Mutations in a minibinder against a muconolactone isomerase domain-containing protein

The target was a muconolactone isomerase domain-containing protein from Bacteroidota.

Target sequence: MKRIHINITTNLTSVPNLDEMVAKEFARGKELADQGIEEILFTKDDFTGAILIFKGVDLEKAKELIATFPLFPYFTNVEYQEVTKHS

Starting binder sequence: SVRAAIELVIDRVERSGAEPEGGFFAGLVALAQFAEERDPERIRTILREILDHYGVEPDDDEIEELVREFLEEN

In silico complex, binder last:
């Protein structure tokens, strides 16, 4: 079944009110997970970002949804790959 | 150490039965950054935000032990 693999690198060192922004990021992430769109989250062990697996959306919708994260202006790199899940 | 403290936070969230979503990485990154900056107030704030989000209610002693672990150099 089709998925979008999304590899996010961040630099949050200059985010104003990072504490408040984290809370907003939590709220948005939960909305997408509740809709069944965010299927899997990986957090990078070097604390530079995350990898997300989106389900039920195409590439253009995935890019649109990622841009709605409150911290999106601080994502220094976002790589998208269409993938097929075989299990 | 920062790594050890992060692992304690992850373990606490996982034991709650939660499945973390996109905001969790931001919380972990913020914790690591505020620990590097040696800012216990901001560490405490983010700890409470993460744990409240997943329905965990740590007492003040648990929070202060985590803050201490973030600020220890080993």

All structures and effects described here are computed predictions, plausible but unverified by measurement.

With R42Y+Y54Q, the complex was predicted to form far less readily than with the starting binder, the first parent. In binder helix 3, Y54 had rested against target F26, while R42 had no stable partner. The mutant could not be placed reliably on the target. Losing the aromatic contact may have mattered, though neither mutation was tested alone.

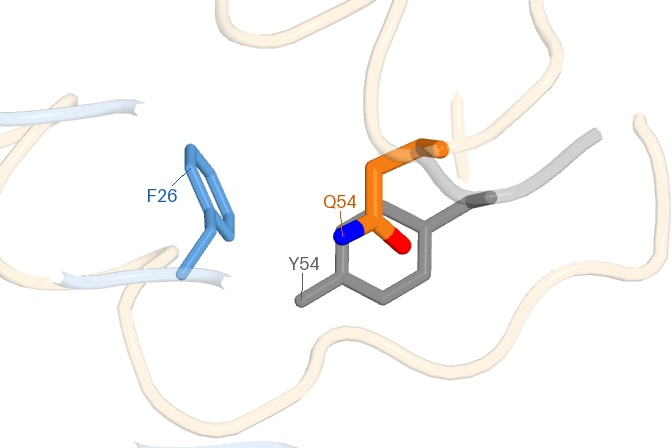
Y54Q near target F26, with the old side chain in gray, the new one in orange and target residues in blue. The close-ups each come from a single predicted structure, whose polar contacts are dashed; only those that persist from model to model count as bonds in the text.

After I6A+E21M, the binder was expected to hold the target far more loosely than the parent did. I6 in binder helix 1 had touched target F47, and the binder's loop residue E21 had lain against target G29 and K30. No dependable binding mode emerged, so the cause remained uncertain.

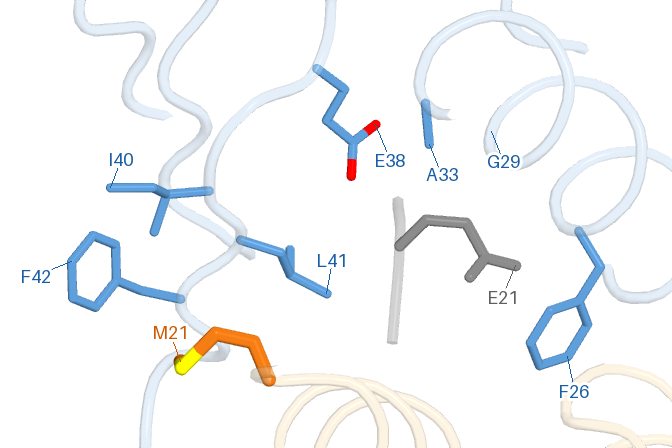
E21M overlaid on the parent's pose, near target F26, G29, A33 and E38.

Relative to the parent, G22A+N74S sharply lowered predicted affinity. G22 in binder helix 2 had made a backbone hydrogen bond to target E38, and the binder's terminal N74 had no lasting contact. The mutant's placement was uncertain, and since alanine can make the same backbone bond, the contacts did not explain the loss.

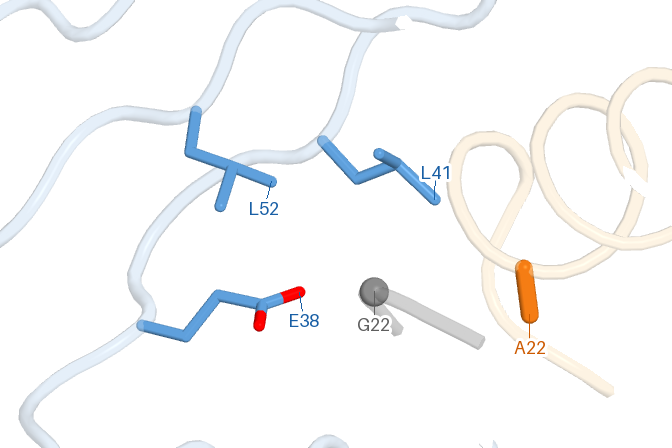
G22A overlaid on the parent's pose, near target E38, L41 and L52.

Within the binder, A32Q+Q33L greatly decreased modelled affinity. In binder helix 2, A32 had sat against target F47, and Q33 had hydrogen-bonded to the backbone of target L12 and T13. No reliable complex was obtained, but a leucine side chain cannot make those bonds, and glutamine may have crowded the target's ring.

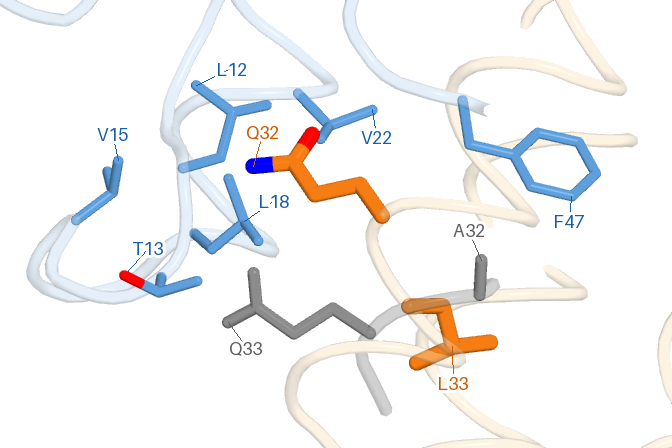
A32Q+Q33L overlaid on the parent's pose, near target L12, T13 and F47.

The P20L+F24N+H53F mutant was dropped, as it was predicted to bind far worse. Binder P20 had grazed target L41, while binder F24 and H53 had both met target F26, the histidine also reaching target K30. The mutant found no clear orientation, possibly because the small, polar asparagine could not replace an aromatic ring.

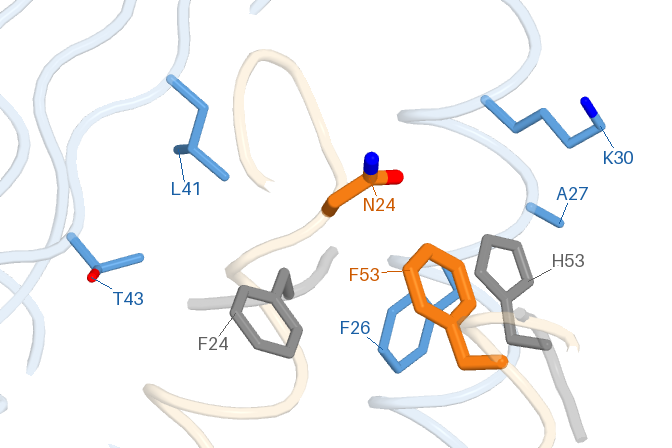
H53F and F24N overlaid on the parent's pose, near target F26, K30 and L41.

In mutant E21R+I46R+I50Y, computed binding was greatly diminished. Binder I46 had contacted target D19 and V22, and binder I50 had contacted target F26. No trustworthy arrangement resulted. Larger, more polar side chains may have fitted poorly there, and binder R21 could have been repelled by target K30.

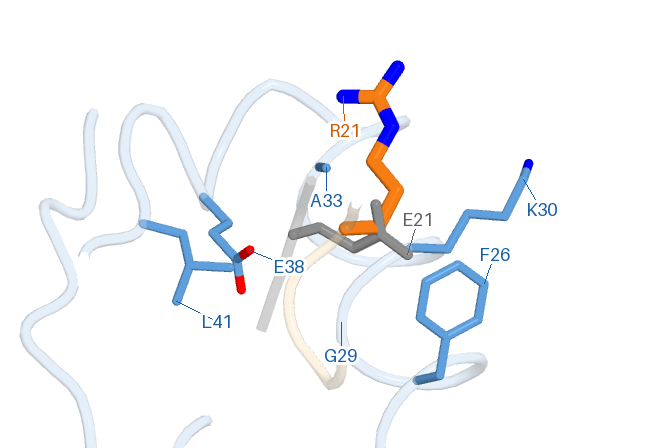
E21R with target G29, K30, A33 and E38.

With L28M+A30G, the complex was predicted to form far less readily. In binder helix 2, L28 had leaned on target T43 and A30 on target L18. The new contacts could not be established, but glycine removes a methyl group and tends to destabilize helices, either of which could have contributed.

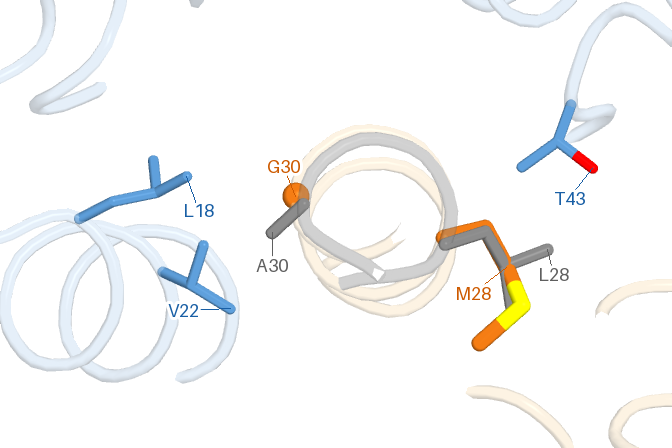
L28M+A30G with target L18, V22 and T43.

After R3S+E21D+I46K, the binder's modelled grip was far looser than the parent's. Binder R3 had hydrogen-bonded to the backbone of target D45, which serine was probably too short to reach. The other mutations shortened the side chain facing target G29 and K30 and put a charge where isoleucine had met target V22. The resulting geometry was unresolved.

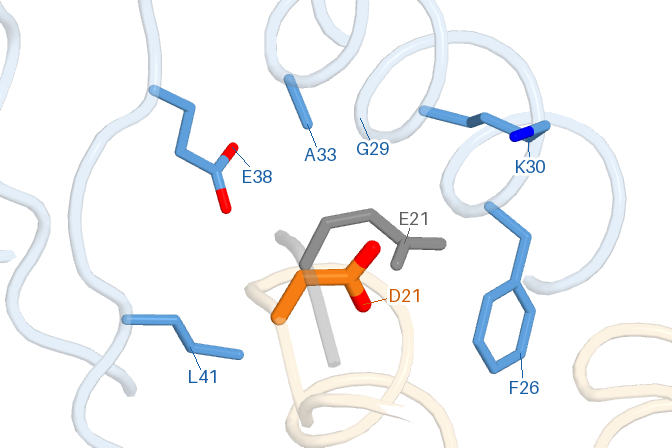
E21D overlaid on the parent's pose, near target G29, K30 and A33.

Against the same parent, E21L+F25N+A26K steeply lowered expected affinity. Binder F25 had nestled among target T10, T43, G49, A50 and F75, and binder A26 had sat against target E25. No convincing complex emerged. Asparagine probably underfilled the pocket, although the bulky lysine or the loss of charge at binder position 21 could also have hurt.

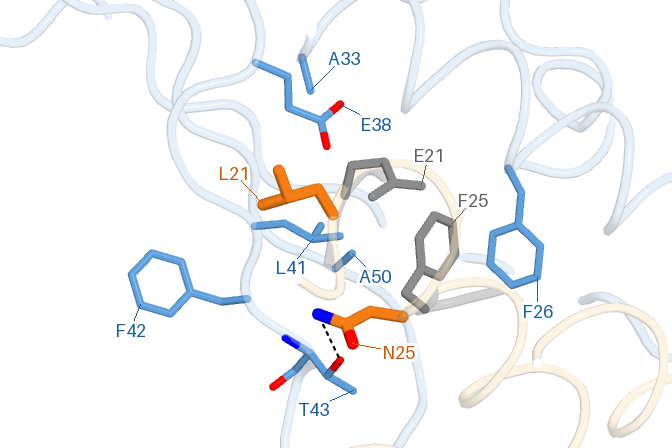
F25N and E21L with target F26, E38, T43 and A50.

The L28Q+H53K change greatly decreased predicted affinity. It made the binder's partner for target T43 polar and removed the ring that had met target F26 and K30. With no reliable placement, weaker packing and repulsion between the lysines were only possible explanations.

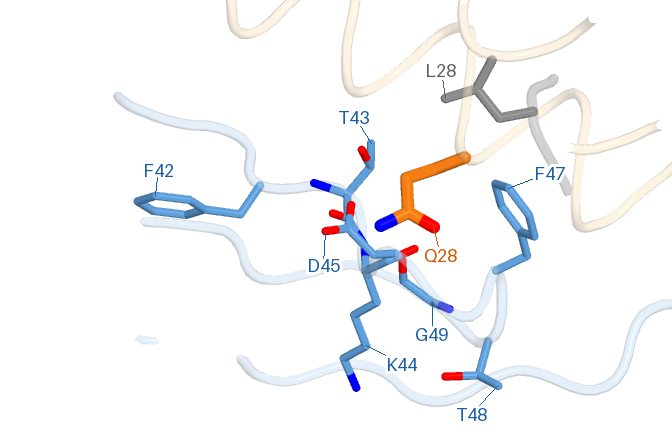
L28Q overlaid on the parent's pose, near target T43, D45 and F47.

The F25L+R42K mutant was set aside, with worse predicted binding. Binder L25 still touched target T43 and A50 but no longer reached T10, G49 or F75, and binder V29 lost target F47. Binder position 42 had no stable contact before or after, so incomplete filling of the pocket seemed the likelier cause.

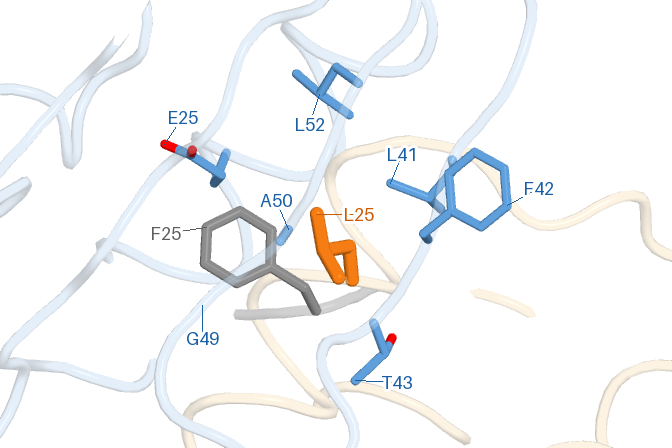
F25L with target T43, G49, A50 and L52.

In mutant F25Y+A30V, modelled binding was greatly diminished, and the starting binder remained the parent. The mutant had no well-defined position. Tyrosine's hydroxyl may have been hard to bury near target F75, and valine, which is branched and less suited to helices, may have crowded target L18.

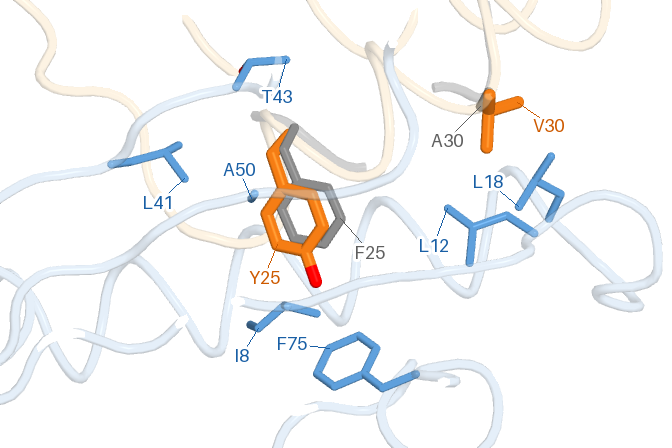
F25Y+A30V with target L18, T43, A50 and F75.

With V2L+E19R, the complex was predicted to form more readily, and this mutant became the parent. Neither original residue had a consistent contact. L2 in binder helix 1 now reached target F47, and R19 in the binder's loop hydrogen-bonded to the backbone of target E39. A positive charge plausibly suited this acidic stretch better than glutamate had, though the two effects were not separated.

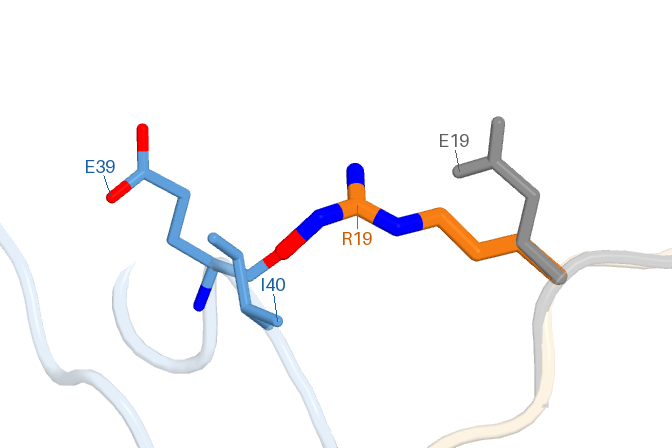
E19R with target E39 and I40.

After R19K+E49L, the binder was expected to hold on more tightly than the parent did, and both mutations were carried forward. Binder K19 kept the bond to the target E39 backbone. In binder helix 3, E49 had touched target A23 and F26, whereas L49 touched target D19 and A23. Replacing a negative charge near that aspartate with a nonpolar surface may have helped, even though binder Y54 lost target F26.

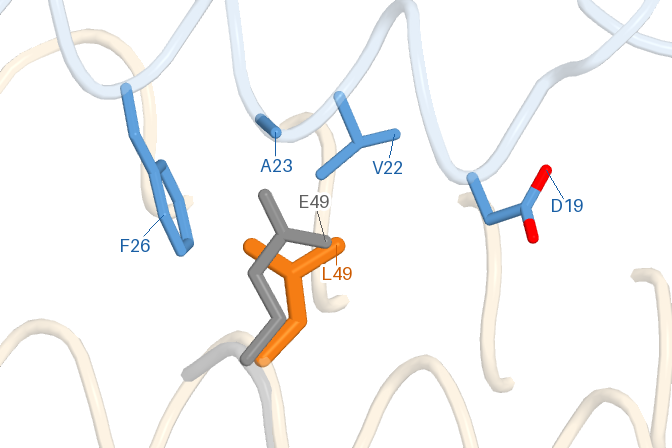
E49L with target D19, V22, A23 and F26.

With the new parent as baseline, L2V+L49A lowered computed affinity and was not kept. Binder V2 still met target F47, but binder A49 only brushed target F26, having lost leucine's contacts with target D19 and A23. This suggested that position 49 needed reach as well as a nonpolar side chain, although valine may have shared the blame.

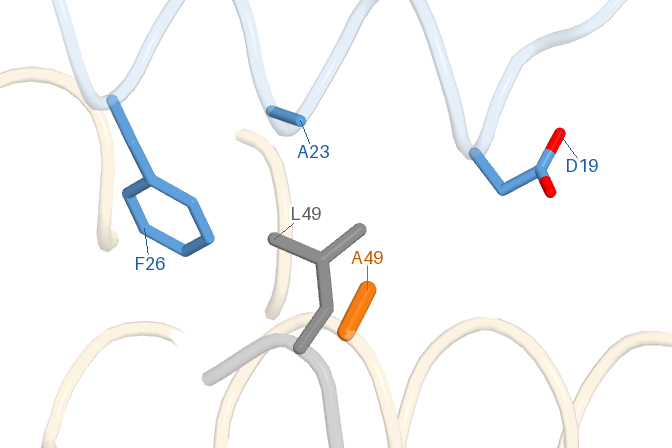
L49A with target D19, A23 and F26.

Within the binder, I6V+V13I+I46M increased predicted affinity, giving the next parent. Binder V6 kept the contact with target F47, and position 13 still had no regular partner. Binder I46 had by now touched only target D19, whereas M46 also reached target V22. Binder A26 gained that valine too, while binder E21 lost target G29 and binder T45 lost target D19. The flexible methionine may have fitted the target helix better, but its share of the gain was not isolated.

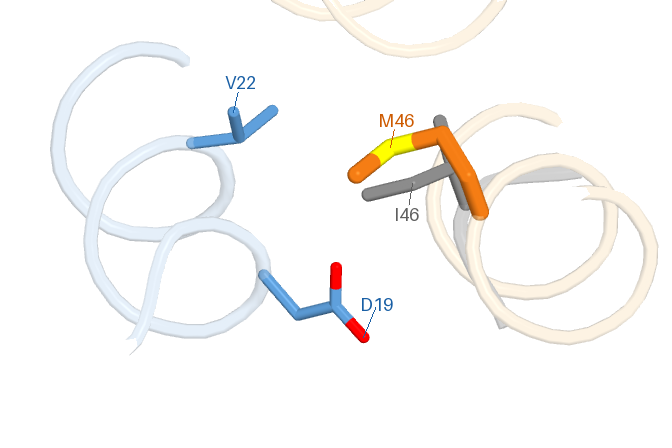
I46M with target D19 and V22.

The G22A+E36R mutant was kept as the parent, being predicted to bind better. Binder A22 retained the backbone bond to target E38 and added packing against target E38, L52 and F69. Binder E21 regained target G29, while binder position 36 made no lasting contact either way. The methyl group plausibly filled a small hollow. Yet G22A had fared badly alongside N74S in the starting binder, so its effect may have depended on the background, or the accompanying mutations may have made the difference.

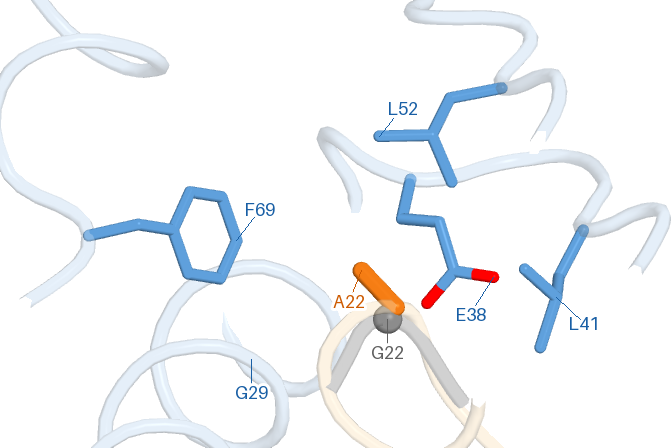
G22A with target E38, L52 and F69.

In mutant A22I+L28G, predicted binding was greatly diminished, and the parent stood. Binder I22 kept alanine's contacts and added target G29, but binder G28 lost target T43 and only grazed target F47. Binder F24 lost target L41, binder V29 traded target T48 for F47, and binder Q33 lost its bond to target T13. Glycine may have loosened binder helix 2, or isoleucine may have pushed it out of position.

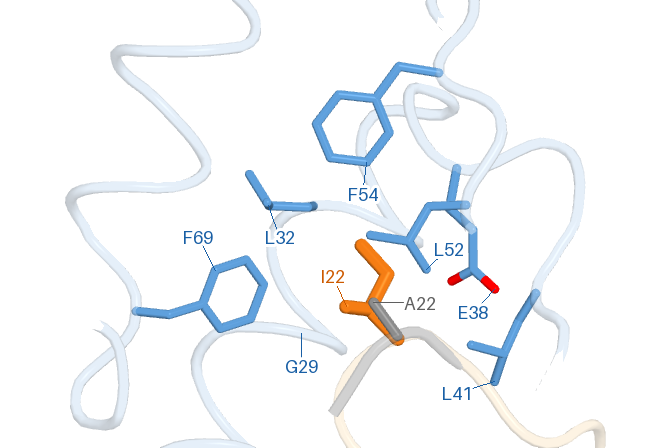
A22I with target G29, E38, L52 and F69.

The best design overall was therefore V2L+I6V+V13I+E19K+G22A+E36R+I46M+E49L. It was predicted to bind far better than the starting binder, with a confidently modelled interface.

Final binder sequence: SLRAAVELVIDRIERSGAKPEAGFFAGLVALAQFARERDPERIRTMLRLILDHYGVEPDDDEIEELVREFLEEN

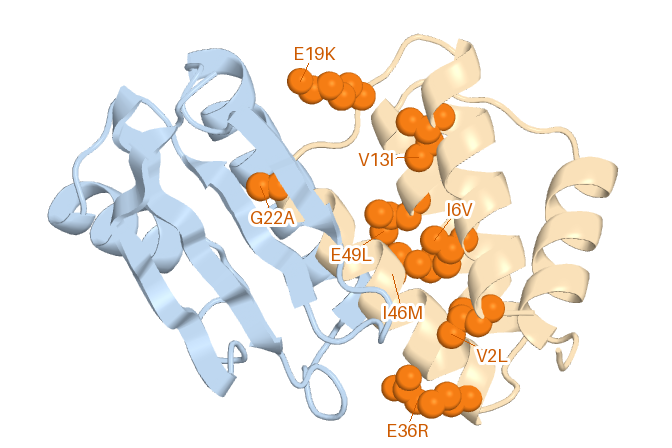
The final complex, with the target in pale blue, the binder in pale orange and side chains that differ from the start as orange spheres.

The predictions favored a largely nonpolar interface centered on binder helix 2. Phenylalanine was preferred at binder position 25, against target T10, G49, A50 and F75, supported by binder F24 and L28 on target T43. Alanines at binder positions 22, 26, 30 and 32 appeared to allow close packing, and binder Q33 supplied a hydrogen bond to the target backbone.

On the flanks, the favored designs had aliphatic side chains at binder positions 2 and 6 against target F47, binder R3 paired with target D45, and binder E21 beside target K30. A basic residue at binder position 19 accompanied predicted gains, though its bond to target E39 was not among the final contacts. In binder helix 3, M46, L49, I50 and H53 covered the target helix from D19 to K30, mostly with nonpolar surface.

The predictions disfavored mutants that replaced binder F25, put glycine at binder positions 28 or 30, removed the hydrogen-bonding side chains of binder R3 or Q33, or placed polar or charged residues at binder positions 24, 28 or 46. Because every mutant combined mutations, each of these preferences remained an inference.